Researcher: The starting design is an 89-residue minibinder against a Roadblock/LAMTOR2 domain-containing protein from unclassified Theionarchaea.

Target: MDLEEVNQTLNELRESVHGVRGSFLAKKDSVITEDQCSSEYISSTLFFLVDQIRNSSKDVTSLVFQAEDRFTAFVFEDYILGVVSEGSTNVPFLGLLAGRVLREFNGHL

Starting design: MSRARDDELRRVTITGPDGRELILIVTLAQARAIIGALAELQYAQIDEHGIETVYPAALRPTAEPGVYELAFGPDDPDPFRIRSEPVAQ

This is the structural model for those sequences.
Amino acid sequence: MDLEEVNQTLNELRESVHGVRGSFLAKKDSVITEDQCSSEYISSTLFFLVDQIRNSSKDVTSLVFQAEDRFTAFVFEDYILGVVSEGSTNVPFLGLLAGRVLREFNGHL
Amino acid sequence: MSRARDDELRRVTITGPDGRELILIVTLAQARAIIGALAELQYAQIDEHGIETVYPAALRPTAEPGVYELAFGPDDPDPFRIRSEPVAQ
């Protein structure tokens, strides 16, 4: 799976899930690609938290925090899918889609 | 003497369990957004049976003004440390 296919998948996520404003895919602390997500300080904070959590025995699979927007990070191995959305977004549904995205792209980026 | 403005710069330092740091130069409004979001942070864990449970993280003030600890669980031995301080102007 190449970068253009990843970008298409992120675009589809934004269009298919009510309230999603943007997303990014990262490996460790490096952003691979993003769709309409420009909050660098929030994404940097999420990456750092997830990276440090994985270097500890905390076994965290996702993070959710709420500011003006809702920020959700989904974790699978070295990959993080971050999603910026409205506070009303259906997080369980988003999590199912995120899991599929992360498993499809694992090992291919 | 004026009060701090929302566009004044802050240095937010987040120190991880292994001692590495993320340093952000942000506005005061952005620093407040970061701290506020961390105060409401939730995390998920999956147990050995595949059951997912969501917990609140804990953002706790320390004795030092502008310094907080962020813990993942009641007995977290290695909380994150968050410092927010003015950038000299």
């Amino acid at each position: 799976m190449d970068l253009e296919e990843v970008n298409q998948t992120l675009n589809e996520l934004r269009e298919s899930v009510h309230g999603v404003r943007g997303s990014f895919l990262a490996k460790k602390d490096s952003v691979i690609t993003e769709d309409q997500c420009s909050s660098e300080y929030i994404s940097s904070t999420l990456f750092f938290l997830v990276d440090q959590i994985r270097n500890s025995s905390k076994d965290v699979t996702s993070l959710v925090f709420q500011a003006e927007d809702r920020f959700t990070a989904f974790v699978f191995e070295d990959y993080i899918l971050g999603v910026v959305s409205e506070g009303s977004t259906n997080v369980p549904f988003l999590g199912l889609l995120a899991g599929r995205v992360l498993r499809e792209f694992n090992g291919h980026l | 003497m004026s009060r701090a403005r929302d566009d004044e710069l802050r240095r937010v330092t987040i120190t991880g369990p292994d001692g590495r740091e993320l340093i952000l130069i942000v506005t005061l409004a952005q620093a407040r957004a970061i701290i506020g979001a961390l105060a409401e942070l939730q995390y998920a864990q999956i147990d050995e049976h595949g059951i997912e449970t969501v917990y609140p993280a804990a953002l706790r003030p320390t004795a030092e003004p502008g310094v907080y600890e962020l813990a993942f669980g009641p007995d977290d031995p290695d909380p994150f440390r968050i410092r927010s301080e003015p950038v000299a102007q």

How does it sit?

Modeller: Every structure and outcome here reflects a computed view of the interface, not a laboratory measurement. The binder's third strand pairs with a target strand, its Q42 and A44 making backbone hydrogen bonds to target V64, T61 and S62. Binder F80 rests against F48, L49, Q52 and I53 on a target helix. Salt bridges join binder R20 to target D51 and binder D76 to target K58.

Researcher: Which way do the binder mutations L41R and F80Y shift affinity?

Modeller: Sharply downward, in the prediction. Binder L41 lies against target L63 and F65, and F80 also meets a largely nonpolar patch. Adding a charge and a hydroxyl may make these sites costly to bury, though the design has no reliable pose to confirm that.

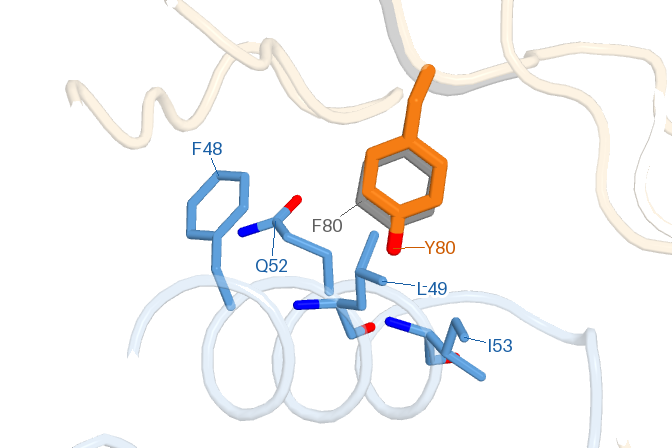
F80Y is overlaid on the earlier design's pose, with the old side chain gray, the new one orange, and target F48, L49, Q52 and I53 blue. Here and below, any dashes link polar atoms that lie close in one sampled model; the text follows the consensus of the predictions, so the two can differ.

Researcher: Does P17H with F80H outperform the running best, still the starting design?

Modeller: No, it is predicted to underperform. Both original residues touch target Q52. The histidines cannot be placed with confidence, but a polar ring at binder position 80 may suit target F48 and L49 less well.

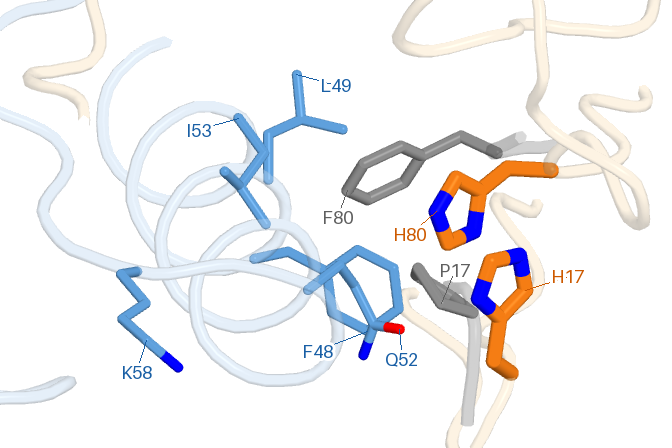
F80H and P17H appear with target F48, L49, Q52, I53 and K58.

Researcher: Tell me whether Q42G with I46V improves affinity.

Modeller: No, predicted affinity drops steeply, and the pose becomes uncertain. Binder Q42 pairs with target V64 through its backbone, while I46 touches target T61. Glycine can make the same backbone bonds, but its flexibility may loosen the strand, and valine offers less packing surface.

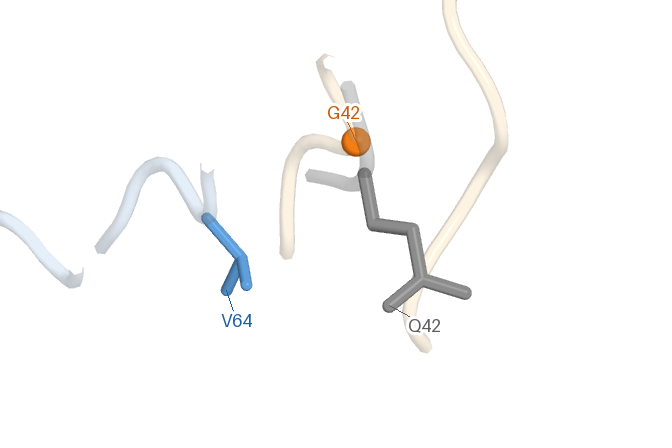
Q42G is shown beside target V64.

Researcher: Does G16L with F80V compromise binding?

Modeller: Yes, modelled binding weakens, with no dependable placement. Binder G16 only grazes target F48 and Q52, and leucine might crowd that spot. Valine at 80 could also cover less of the target helix.

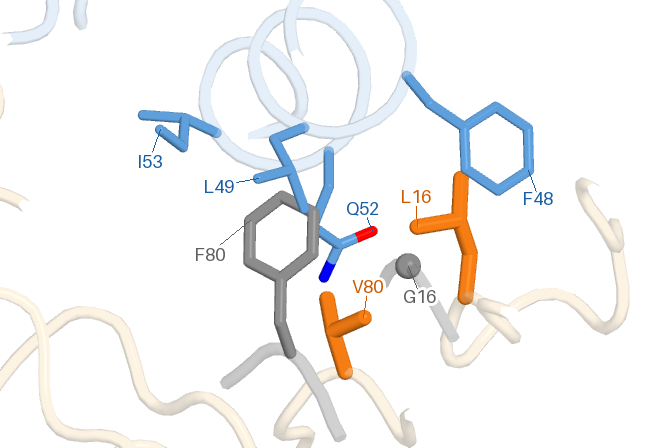
F80V and G16L appear with target F48, L49, Q52 and I53.

Researcher: Is Y43F with A44L an upgrade or a downgrade?

Modeller: A predicted downgrade. Binder Y43 sits against target V60, and A44 pairs with target T61 and S62. Either the missing hydroxyl or the added bulk could disturb this strand, but the new arrangement is too uncertain to say which.

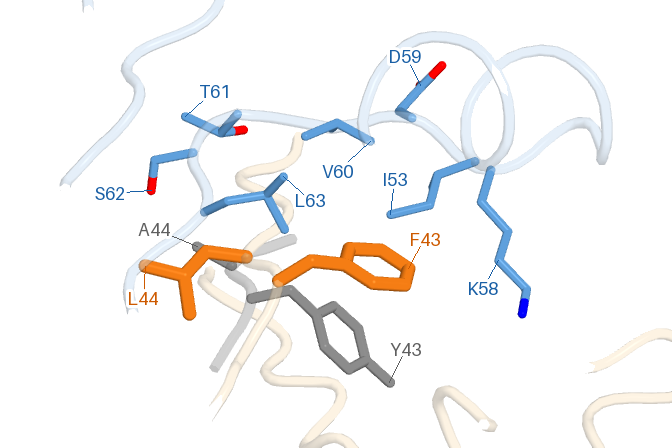
A44L and Y43F are shown with target I53 and K58 through L63.

Researcher: Which way does affinity move when A44L comes with Q30R?

Modeller: Downward, as computed. Binder R30 touches target Y41 as glutamine does. L44 keeps the strand pairing but loses an additional hydrogen bond to target T61. Binder L41, Q45 and F72 also lose their respective contacts with target L63, K58 and I53, suggesting a shift in how the binder sits.

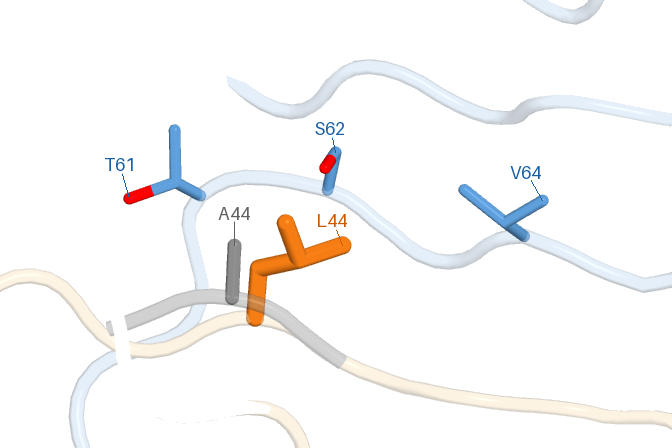
A44L appears beside target T61, S62 and V64.

Researcher: Does Y43P with F72W outperform the running best?

Modeller: No, it is expected to bind far worse. Binder Y43 meets target V60, and F72 meets target I53 and K58. No trustworthy pose emerges for their replacements. Proline may distort the middle of the pairing strand, and tryptophan may be too large for the loop site.

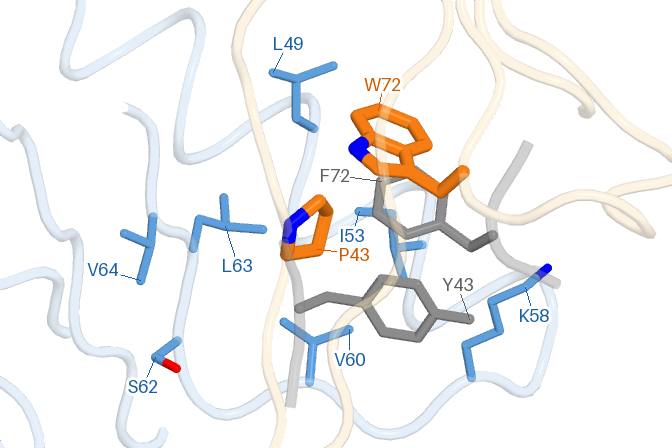
F72W and Y43P are shown with target residues including I53, K58, V60 and L63.

Researcher: Does L22Y with F72M improve affinity?

Modeller: No, computed affinity falls, and the contacts are unresolved. Binder L22 fits against target S44 and F48, where tyrosine might be cramped. Methionine at 72 meanwhile replaces a flat ring beside target I53 and K58 with a flexible chain.

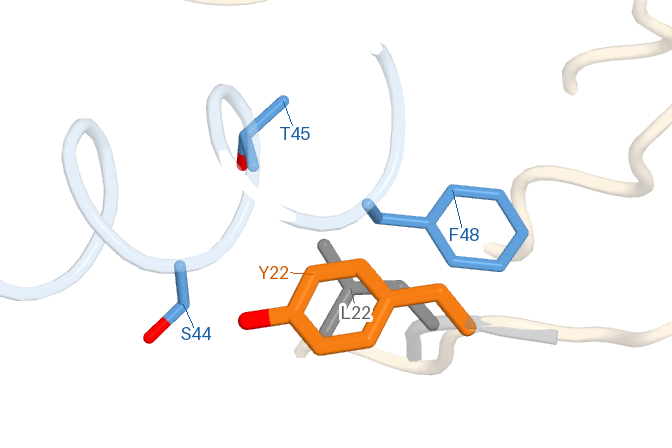
L22Y appears with target S44, T45 and F48.

Researcher: Do G16Y and D18H compromise binding?

Modeller: Yes, severely, according to the prediction. Binder D18 hydrogen-bonds to target Q52 through both backbone and side chain. Histidine may not reproduce that geometry, and a large ring replacing G16 could push the target helix away. Without a credible pose, both ideas remain inferences.

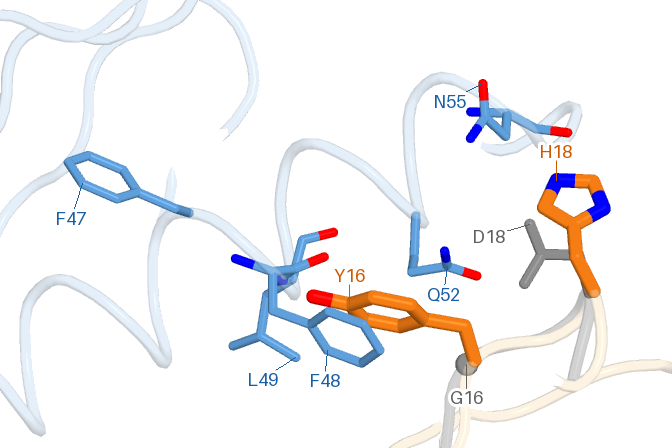
G16Y and D18H are overlaid on the earlier design's pose beside target F47, F48, L49, Q52 and N55.

Researcher: Is Q42E with A44I an upgrade or a downgrade?

Modeller: A modelled downgrade, with no settled placement. Both original residues pair with the target strand through their backbones. Isoleucine generally suits strands, so the trouble may be its bulk near target T61 and S62, or the new charge near target V64.

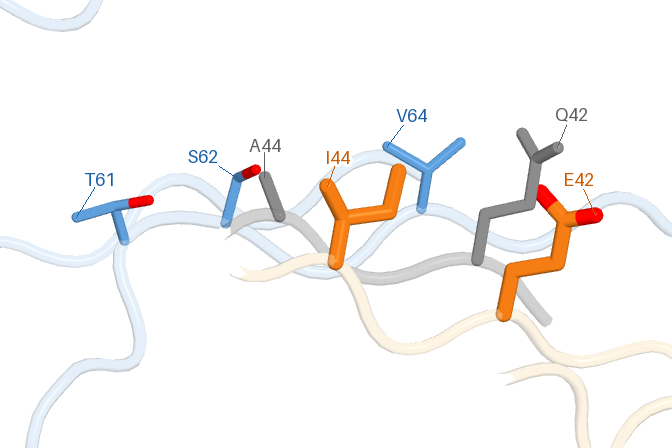
A44I and Q42E are shown with target T61, S62 and V64.

Researcher: In which direction do L22D and Q30M shift affinity?

Modeller: Downward; affinity is expected to drop. Binder D22 still touches target F48 but leaves S44, and M30 does not maintain glutamine's contact with target Y41. Binder Q45 also loses its bond to target K58. A carboxylate is plausibly a poorer neighbour than leucine for the face of an aromatic ring.

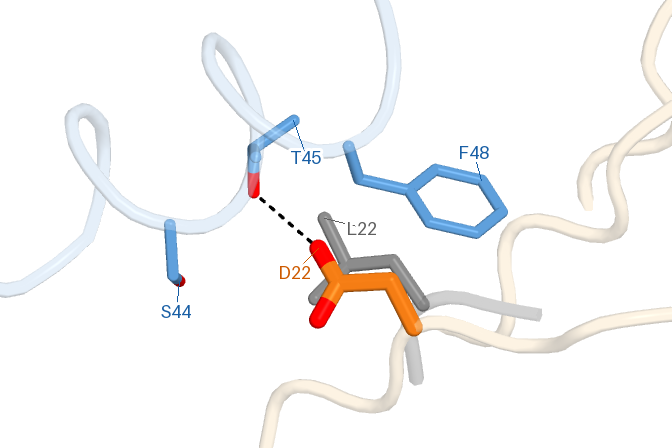
L22D appears beside target S44, T45 and F48.

Researcher: Does E21V with F80I outperform the running best?

Modeller: No, they are predicted to perform alike, so the starting design stays. Binder position 21 only brushes target F48 either way. I80 retains just target Q52 from phenylalanine's patch, and binder P17 and the D18 backbone let go of that same residue. A new hydrogen bond from binder E52 to target T61 may compensate. An aromatic ring at 80 therefore seems dispensable in this combination.

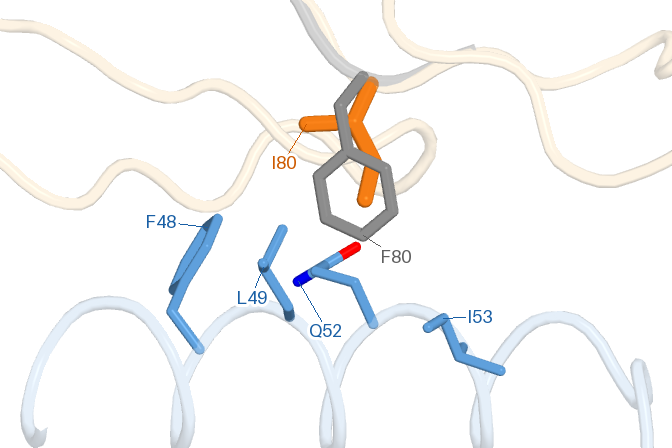
F80I is shown with target F48, L49, Q52 and I53.

Researcher: Tell me whether Q45R with I46P improves affinity.

Modeller: Yes, predicted affinity improves, and this becomes the running best. Binder R45 preserves the hydrogen bond to the backbone of target K58. P46 gives up packing against target T61 and merely skims D59, while binder E52 now bonds to target T61 and binder I14 reaches target T45. Arginine may suit the nearby acidic target D59, and proline may stiffen the backbone beyond the paired stretch, but their contributions cannot be separated.

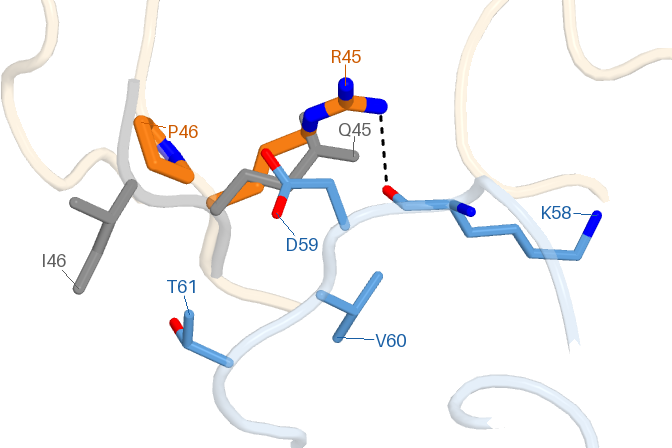
Q45R and I46P appear with target K58, D59, V60 and T61.

Researcher: On that background, do Y43E and R45N compromise binding?

Modeller: Yes, expected binding falls greatly, leaving no reliable pose. Glutamate puts a charge where binder Y43 meets nonpolar target V60, which is probably unfavorable. Asparagine may be too short to keep arginine's bond to target K58.

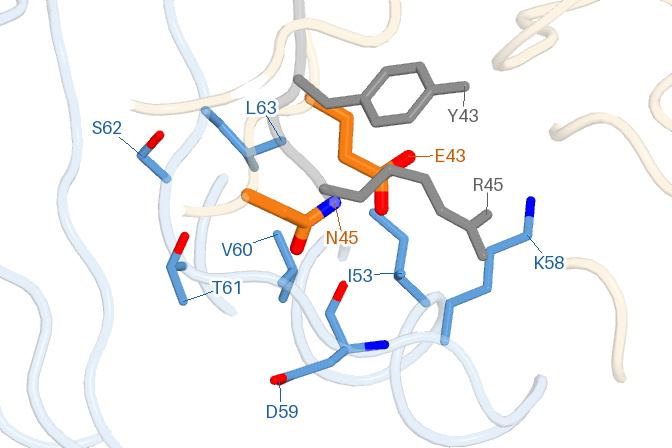
Y43E and R45N are shown with target I53 and K58 through L63.

Researcher: Is Q30F with A37R an upgrade or a downgrade?

Modeller: A large predicted upgrade, and both mutations join the running best. They lie in the binder's second helix. F30 has no persistent target contact, whereas glutamine touches target Y41. R37 trades alanine's packing against target F65 for glancing contact with F65 and A67. Binder I14 and I34 also lose target T45 and Y41, respectively. These contacts do not explain the gain.

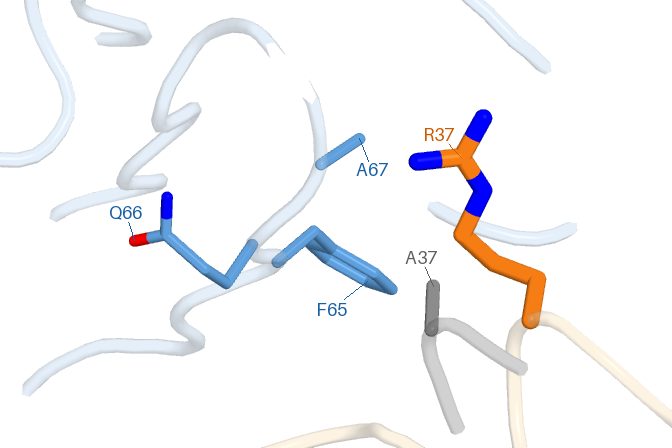
A37R appears beside target F65, Q66 and A67.

Researcher: From there, which way do R37M and A44V shift affinity?

Modeller: Far downward, as modelled, and the placement becomes doubtful. Methionine removes the charge near target F65 and A67, while valine adds a branch where binder A44 pairs with target T61 and S62. The result fits a preference for a small residue at 44, although no design changes that position alone.

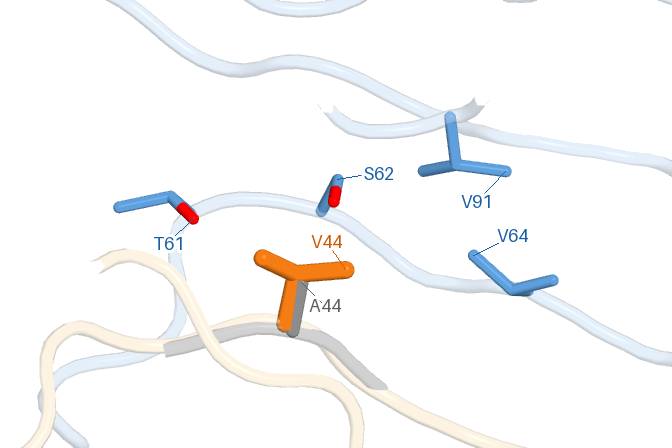
A44V is shown with target T61, S62, V64 and V91.

Researcher: Does F30R with Y43V outperform the running best?

Modeller: No, its predicted binding is much weaker. Binder R30 gains a salt bridge to target E40 and contact with Y41, and V43 meets target I53 and L63 instead of V60. However, binder A44 loses a hydrogen bond to target T61, and binder R45 loses its bond to target K58 while sitting near that lysine's positive charge. Repulsion and a less secure strand may outweigh the additions.

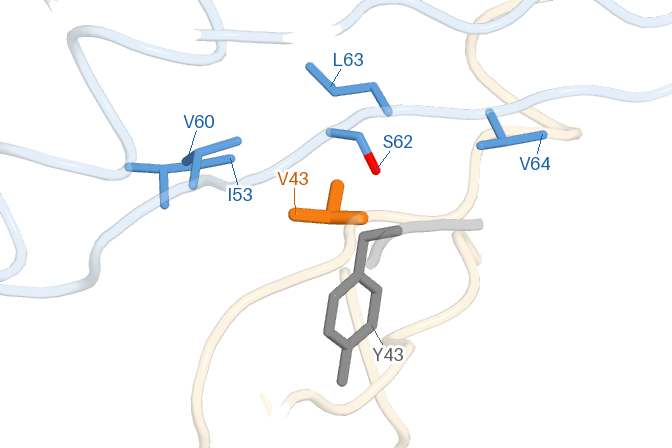
Y43V appears with target I53, V60, S62, L63 and V64.

Researcher: Which design is best overall?

Modeller: The one carrying Q30F, A37R, Q45R and I46P. It is predicted to bind far better than the start, with a confidently modelled interface.

Final design: MSRARDDELRRVTITGPDGRELILIVTLAFARAIIGRLAELQYARPDEHGIETVYPAALRPTAEPGVYELAFGPDDPDPFRIRSEPVAQ

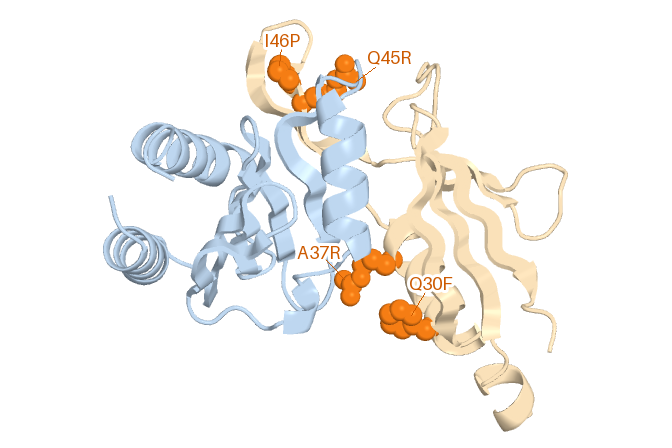
The whole final complex shows the target in pale blue and the binder in pale orange, with side chains that differ from the start as orange spheres.

Researcher: What does this target want from a binder?

Modeller: The predictions favor a binder strand paired with target T61, S62 and V64 through the backbones of Q42 and A44. Along it, they favor tyrosine at 43 against target V60, a small alanine at 44, and arginine at 45 with proline at 46 near target K58 and D59. Phenylalanine at binder 30 with arginine at 37 is strongly favored as a pair, for unclear reasons.

Hydrophobic binder residues cover the surrounding surface: I14, L22 and F80 around target F48, L41 against target L63 and F65, and F72 against target I53, V60 and L63. Isoleucine at 80 appears tolerable. Polar links run from binder D18, R20, E52 and D76 to target Q52, D51, T61 and K58, respectively.

Because the mutations come in pairs, advice on single positions is tentative. The predictions argue against enlarging binder G16 or A44, putting glycine at 42 or proline at 43, and placing charges at the packing positions 22, 41 and 43.